Student: The target is an HTH deoR-type domain-containing protein from an unclassified Streptomyces.

Target sequence: MTAQRTPGQGMPCEERRDLIAGTARAKGHVWVADLVRELGVSRMTIHRDLQRLAAQGRIRRIRSGAAAAA

Starting nanobody, numbered sequentially: QVQLVESGGGLVQAGDSLRLSCAASGRTSSTSYDGWFRQALGKEREFVAVILSLSDYTYYTDSVKGRFTISRDNAKNTVYLQMNSLKPEDTAVYYCARLVRPRGGYFKVPSEYDYWGQGTQVTVSS

Here is the predicted structure of the unmutated complex.
């Protein structure tokens, strides 16, 4: 029997966004392509995460990624 | 194929420190999650900490934040868990695990991990 996944089968969105913001803070920036590869989610998912994070002031959007909030 | 071998466990007193090592052998991956889990007698295996290979992002379960530190030495293909201010409730078998080529998987979920070590016992007496 394939293991049943709960509603949080993938990483919960808020934890994924925390990861993205934390990476940008620690590294100064993070690229969409790297996040897609590391997290195994679509570019569309990452772009939505960045939009949400930027709206919250937790990151600053840059071309193809995110930078640490000032 | 990857083999993981934990070491560094032992019997210590509350307040002591231990450093666990997880030596990996076999093919290395440029993308992985490297995690530590623990299982106390009579309990389910629980997530402790993770480090992600590309971002170096780390995450800790609440009960160990500020006391445990996960790190990685890529030259030695080894992941470490530095455990400070140990408490009796930290007593468990500690397992390292590696999730290769994450596919949206959640690093807190044991069934997501591809490779597991044999475990090393940590016992903290009061």
């Amino acid at each position: 029997m394939t293991a049943q996944r709960t509603p949080g089968q993938g990483m919960p969105c808020e934890e994924r966004r925390d990861l993205i913001a934390g990476t940008a803070r620690a590294k100064g920036h993070v690229w969409v392509a790297d996040l897609v590869r590391e997290l195994g989610v679509s570019r569309m998912t990452i772009h939505r995460d960045l939009q949400r994070l930027a709206a919250q002031g937790r990151i600053r959007r840059i071309r193809s990624g995110a930078a640490a909030a000032a | 194929q990857v083999q993981l071998v934990e070491s560094g466990g032992g019997l210590v007193q509350a307040g002591d420190s231990l450093r666990l090592s997880c030596a990996a052998s076999g093919r290395t991956s440029s993308t992985s999650y490297d995690g530590w889990f623990r299982q106390a007698l009579g309990k389910e295996r629980e997530f402790v900490a993770v480090i992600l290979s590309l971002s170096d992002y780390t995450y800790y379960t609440d009960s160990v934040k500020g006391r445990f530190t996960i790190s990685r030495d890529n030259a030695k293909n080894t992941v470490y868990l530095q455990m400070n201010s140990l408490k009796p409730e930290d007593t468990a078998v500690y397992y390292c695990a590696r999730l290769v080529r994450p596919r949206g998987g959640y690093f807190k979920v044991p069934s997501e991990y591809d490779y597991w070590g044999q475990g090393t016992q940590v016992t903290v007496s009061s």

Tutor: Structures and outcomes here are all computed, with each effect judged from a predicted interface and nothing measured in a lab.

Student: What does L54->S do in the binder's CDR2?

Tutor: L54 rests against the target's R37 and E38, and its backbone hydrogen-bonds to E38. The variant ranks far lower, and the model cannot place it reliably. Serine probably offers too little nonpolar surface to cover the stems of those long target side chains.

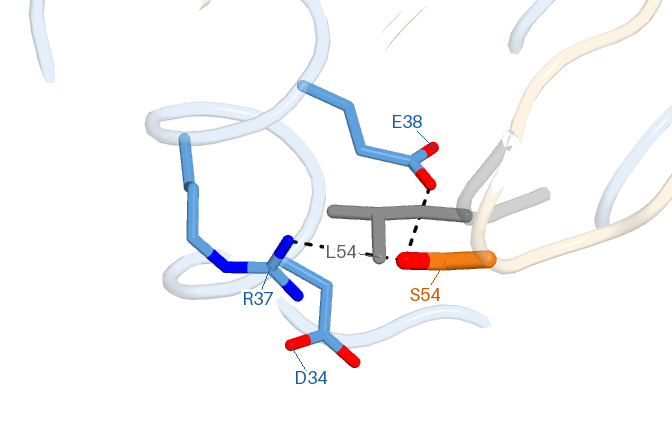
L54->S beside target D34, R37 and E38, with the old side chain gray, the new one orange and target residues blue. Only one of the repeated predictions is pictured each time, with dashes for its possible hydrogen bonds; the text counts only contacts that most of the models share.

Student: What about S55->Y with Y57->V, also in CDR2?

Tutor: S55 touches target T23 and hydrogen-bonds to E38 through both backbone and side chain, while Y57 lies against L19. The pair is predicted to weaken binding. Y55 reaches K27, V30, W31 and D34 but gives up E38, and V57 sits by T23 and K27. Binder D56 also loses its salt bridge to target K27. The new contacts apparently fail to repay those lost, though neither replacement can be blamed alone.

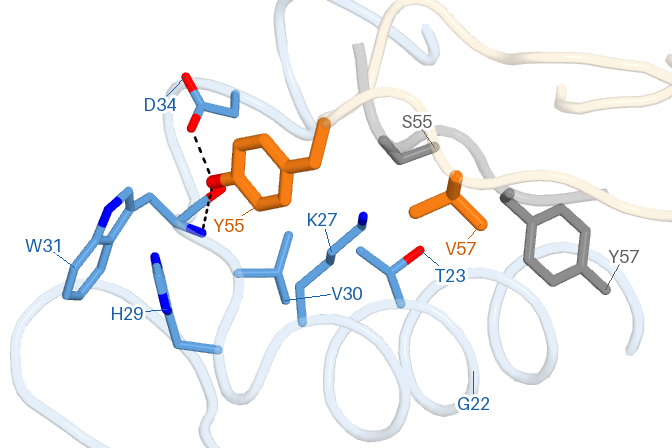
S55->Y and Y57->V, with target residues including T23, K27, V30 and D34.

Student: And L52->F together with L54->I?

Tutor: In CDR2, L52 contacts target L19 and E38, and L54 covers R37 and E38. This variant is a better predicted binder and becomes the parent sequence. F52 additionally reaches L39, and I54 adds D34 while keeping the backbone bond to E38. Binder P102 settles against L39 and G40, and S32 takes over Y33's bond to the E38 backbone. Fuller hydrophobic packing is a plausible reason, with the credit belonging to the pair.

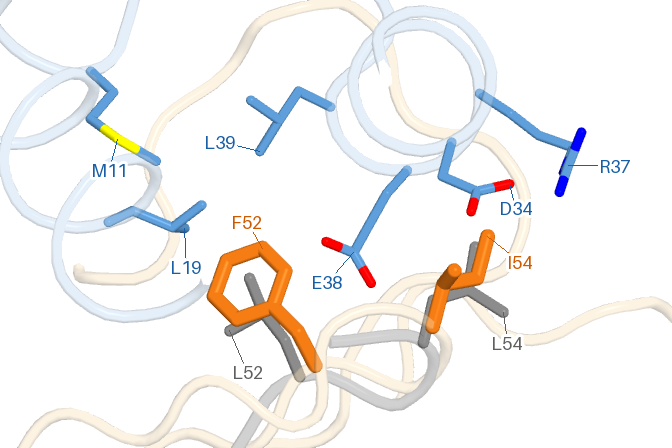
L52->F and L54->I among target M11, L19, D34, R37, E38 and L39.

Student: How does P102->R fare in CDR3?

Tutor: P102 lies against target E38, L39 and G40, where a helix ends. The predicted effect is negative. R102 finds no lasting partner, the binder shifts, and I54 loses its packing against D34 and E38. Proline's compact, rigid ring may hold the loop in a shape that a flexible arginine does not.

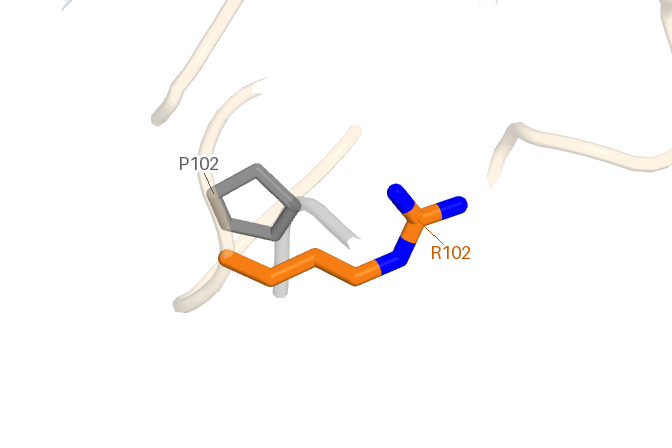
P102->R with the old binder laid onto the new pose, and no target residue near enough to draw.

Student: What happens with Y106->K?

Tutor: This CDR3 tyrosine lies against target M11 and P12 and hydrogen-bonds to E15. The variant is a much poorer predicted binder. Although lysine could in principle pair with E15, it touches only Q9 and G10. The site seems to want a broad ring with a polar tip more than a positive charge.

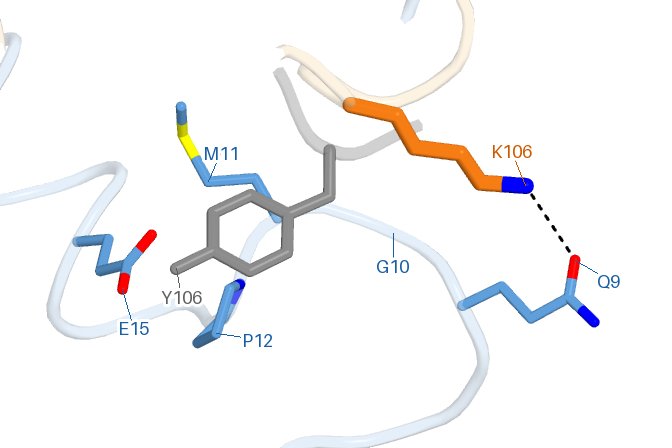
Y106->K near target Q9, G10, M11, P12 and E15.

Student: And G104->A, in the same loop?

Tutor: G104 makes backbone-to-backbone hydrogen bonds with target L39 and G40. Adding a methyl group is predicted to weaken binding. A104 only grazes those residues, and binder P102 loses them too. Glycine may allow a close approach or a backbone shape that is harder to reach with a side chain.

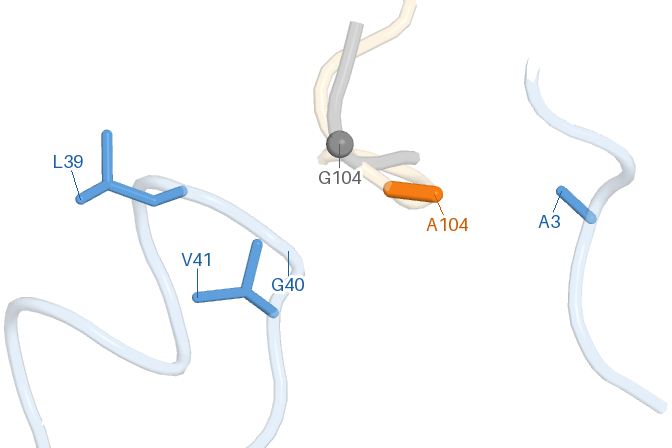
G104->A near target L39, G40 and V41.

Student: What does Y57->R do?

Tutor: Y57, in CDR2, leans on target L19. The variant ranks higher, so R57 joins F52 and I54 in the parent sequence. The arginine lies against G22, and binder Y106 gains contact with G10. A long side chain may fit well where glycine leaves the helix surface open. However, R57 also comes near the like-charged target R25, so the contacts explain the gain only partly.

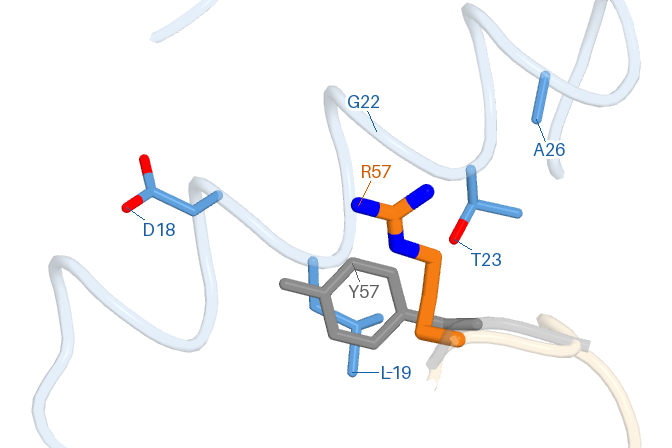
Y57->R beside target D18, L19, G22, T23 and A26.

Student: How about F52->K?

Tutor: F52 sits among target L19, E38 and L39. Lysine is predicted to weaken binding greatly, and no dependable complex emerges. Despite the nearby glutamate, this spot likely acts as a hydrophobic patch, accepting leucine or phenylalanine but penalizing a buried charge.

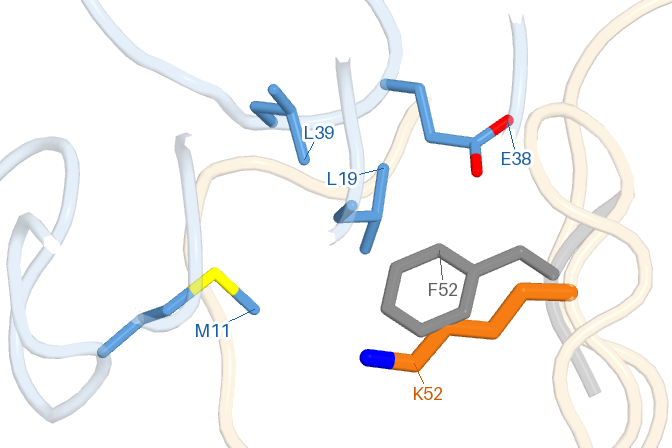
F52->K with target M11, L19, E38 and L39.

Student: What comes of Y59->F with Y106->E?

Tutor: Y59, in CDR2, touches target L19, and Y106 spans G10, M11, P12 and E15. Together the replacements rank far lower. F59 moves to M11 and E15, while E106 retreats to Q9 and G10, bonding to the G10 backbone. Loss of the ring at 106 and repulsion from E15 could account for this, but F59's share is unknown.

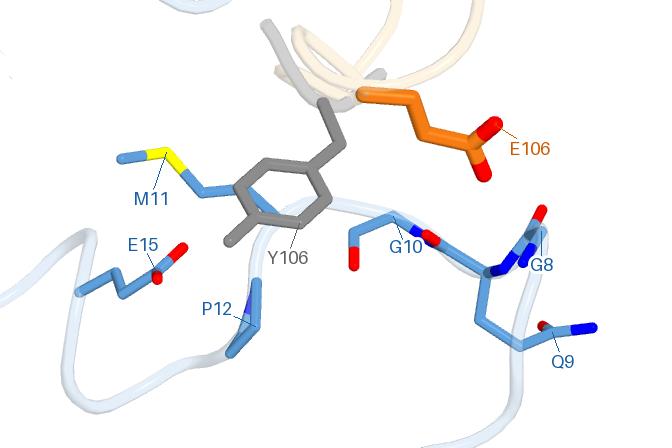
Y106->E beside the target's G8 to P12 stretch and E15.

Student: And Y33->H in CDR1?

Tutor: In the parent sequence, Y33 makes only glancing contact with target E38. The predicted effect is strongly negative. H33 brushes E38 just as lightly, so the contacts do not explain it. Perhaps tyrosine supports the binder's own loops.

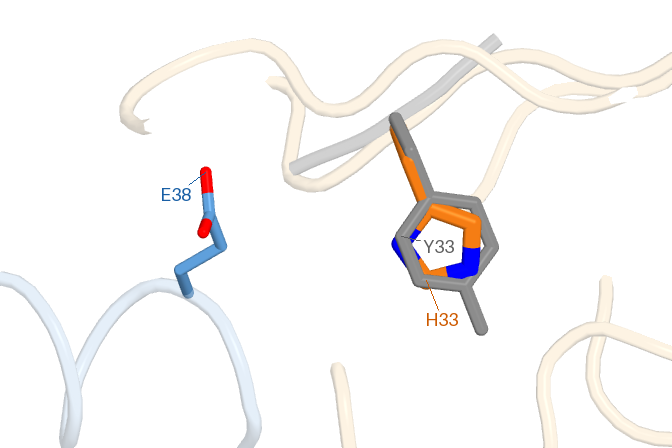
Y33->H next to target E38.

Student: What about S32->K with Y33->K?

Tutor: S32 touches target E38 and hydrogen-bonds to its backbone, while Y33 hardly reaches it. This is a far poorer predicted binder, with no trustworthy placement on the target. Adjacent lysines may crowd the site or unsettle CDR1. Since histidine at 33 is already costly, the lysine at 32 cannot be judged separately.

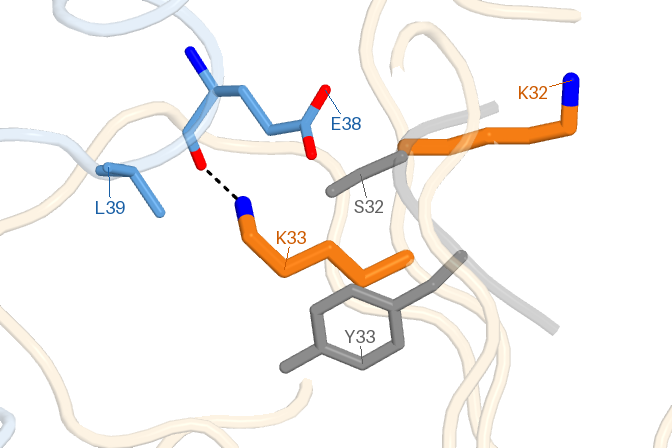
S32->K and Y33->K near target E38 and L39.

Student: How does R103->W do in CDR3?

Tutor: R103 only skims target R5, L39 and G40. The variant ranks lower. W103 does lie against R5, but binder F52 loses L39, R57 loses G22, and S32 loses its bond to E38. The bulky ring seems to gain a peripheral contact at the expense of more central ones.

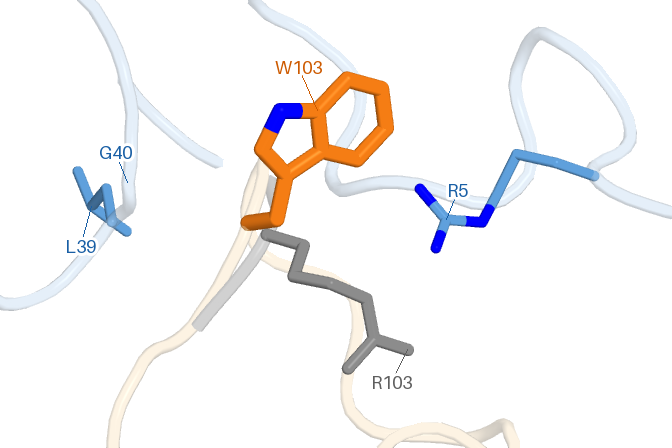
R103->W with target R5, L39 and G40.

Student: And S55->G combined with G104->K?

Tutor: S55 touches target T23 and bonds to E38, and G104 pairs with the backbone of L39 and G40. The combination is predicted to weaken binding sharply, leaving the model without a credible pose. It removes a hydroxyl in CDR2 and adds bulk in CDR3, so it may disturb both loops' hold on the same helix end.

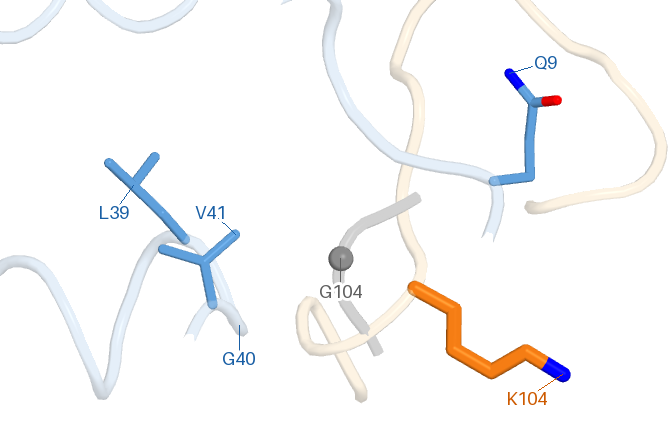
G104->K near target Q9, L39, G40 and V41.

Student: What does S55->T do?

Tutor: S55 is still bonded to target E38 and touching T23. Threonine is predicted to strengthen binding, and it is carried into the parent sequence. T55 keeps the hydrogen bonds and adds packing against L19 and E38, while binder R57 gains a bond to the G22 backbone. The extra methyl group probably fills a small space without sacrificing the hydroxyl.

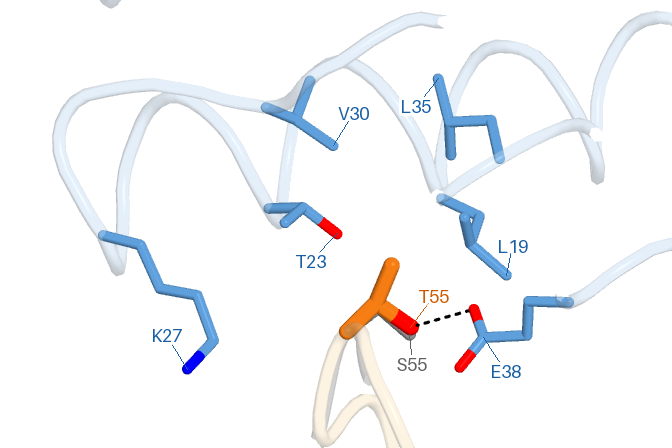
S55->T among target L19, T23, K27, V30, L35 and E38.

Student: What about Y59->F with G104->K?

Tutor: Y59 rests on target L19, and G104 bonds to the L39 and G40 backbone. The variant ranks much lower. Yet F59 keeps L19, and K104 keeps those bonds while adding M11 and V41. Elsewhere, binder F52 loses L39, and S32 and R57 lose their bonds to the target backbone. The local contacts do not explain the drop. Lysine may strain the loop, but the missing hydroxyl at 59 could also matter.

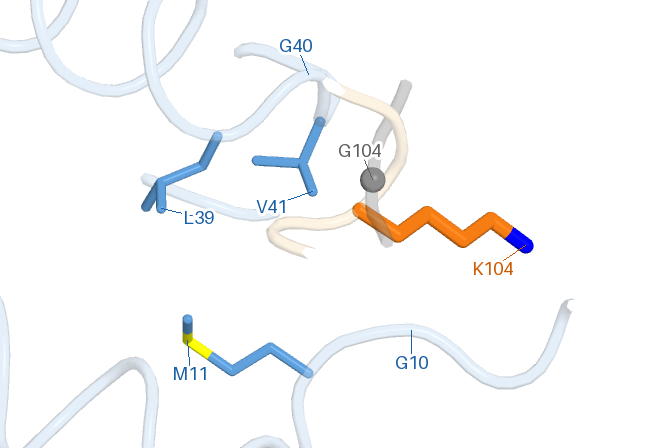
G104->K with target G10, M11, L39, G40 and V41.

Student: And T55->G alone?

Tutor: T55 nestles against target L19 and T23 and hydrogen-bonds to E38. The predicted effect is large and negative. G55 makes only faint contact with T23, A26 and K27, and binder F52 and I54 lose interactions with E38. This suggests that a small hydroxyl-bearing side chain here helps seat the whole of CDR2.

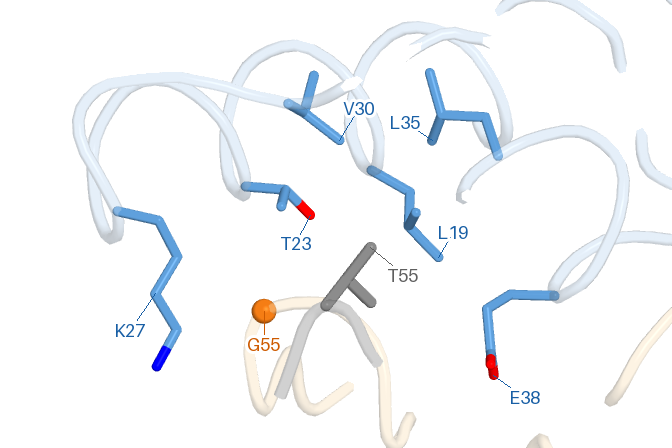
T55->G with target L19, T23, K27, V30, L35 and E38.

Student: How do G105->F and F107->S fare in CDR3?

Tutor: Both old residues meet target M11, G105 through a backbone hydrogen bond and F107 through its ring. The variant is a far poorer predicted binder. The pose changes, F105 lands on T6 and P7, and S107 has no stable contact. Binder F52 also loses M11 and L19. The pair likely dismantles the enclosure around M11, though their separate effects are unknown.

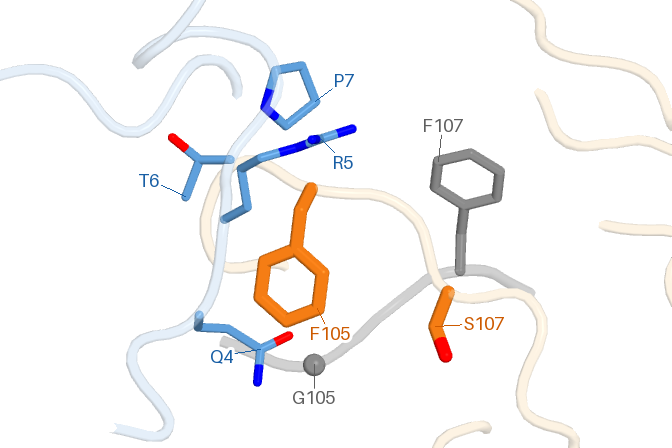
G105->F and F107->S near target Q4, R5, T6 and P7, with the old binder laid onto the new pose.

Student: What about S53->V with Y106->L?

Tutor: The backbone of S53, in CDR2, bonds to target E38, and Y106 covers G10 to P12 and bonds to E15. This pair ranks far lower. V53 scarcely meets E38, and L106 retains only G10. Hydrophobicity alone seems insufficient at 106, but valine's lost bond may contribute as well.

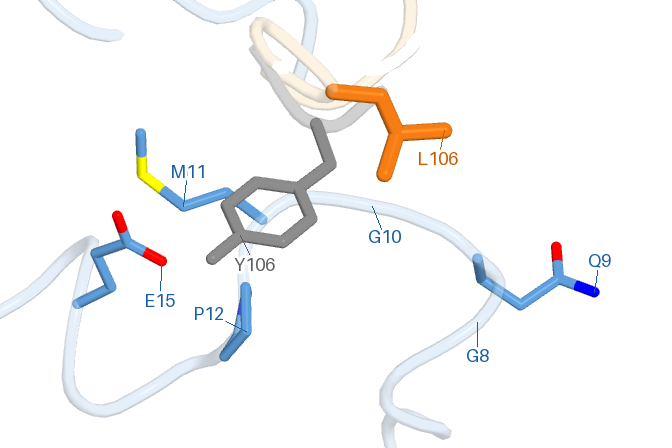
Y106->L beside the target's G8 to P12 stretch and E15.

Student: And I54->V with Y106->R?

Tutor: I54 contacts target D34 and E38, with a backbone bond to E38, and Y106 holds G10 to P12 and E15. The predicted effect is negative. V54 preserves isoleucine's contacts, whereas R106 turns to G8 and Q9, bonding to the G8 backbone. That makes 106 the likelier cause, since its replacements consistently abandon M11, P12 and E15, though this variant does not isolate it.

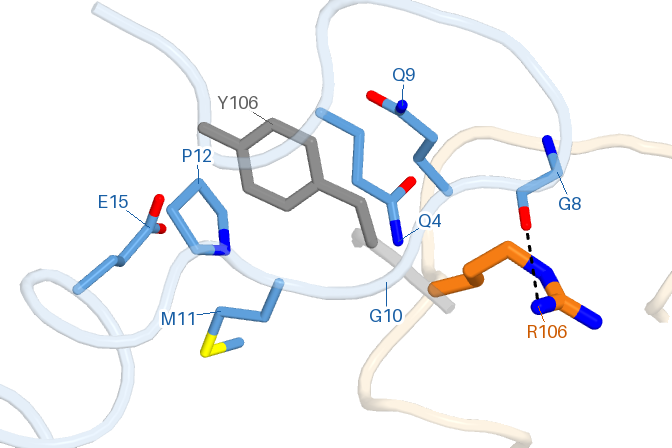
Y106->R with target residues including G8, Q9, M11, P12 and E15.

Student: Which design ranks highest overall?

Tutor: The parent sequence carrying L52->F, L54->I, S55->T and Y57->R. It is a far better predicted binder than the starting nanobody, and its interface is modelled with confidence.

Final sequence: QVQLVESGGGLVQAGDSLRLSCAASGRTSSTSYDGWFRQALGKEREFVAVIFSITDRTYYTDSVKGRFTISRDNAKNTVYLQMNSLKPEDTAVYYCARLVRPRGGYFKVPSEYDYWGQGTQVTVSS

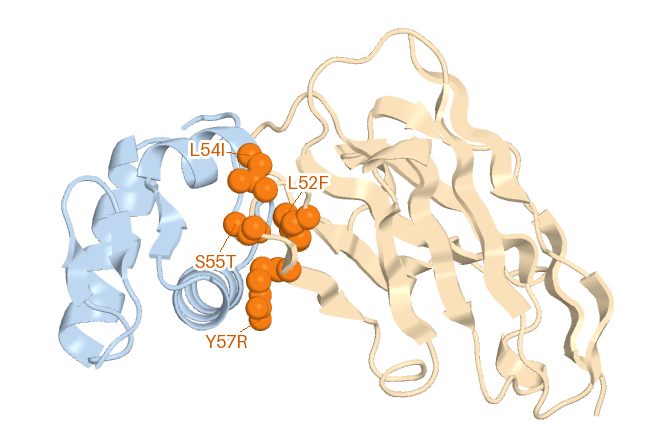
The whole final complex, with the target pale blue, the binder pale orange and side chains that differ from the start as orange spheres.

Student: So what does this target want from a binder?

Tutor: The predictions favor a CDR2 that surrounds target E38 with hydrogen bonds while covering the nonpolar surface nearby. That means a large hydrophobic residue at binder position 52, against M11, L19 and L39, and a branched hydrophobic one at 54. Position 55 does best with threonine, whose hydroxyl and methyl serve E38, L19 and T23. Arginine suits 57, along the helix at G22, and D56 pairs with K27.

In CDR3, they favor proline at 102 and glycine at 104, close against L39 and G40, and tyrosine at 106 to cover M11 and P12 while bonding to E15. G105 and F107 also hold M11, though the evidence for them is joint. Y33 in CDR1 is worth keeping despite its slight contact.

They argue against lysine at 52, serine at 54, glycine at 55, tryptophan at 103 and any added side chain at 104. Nor is a nearby target glutamate reason enough to add a positive charge, since arginine at 102 and lysine at 52 or 106 all rank below the uncharged residues they replace.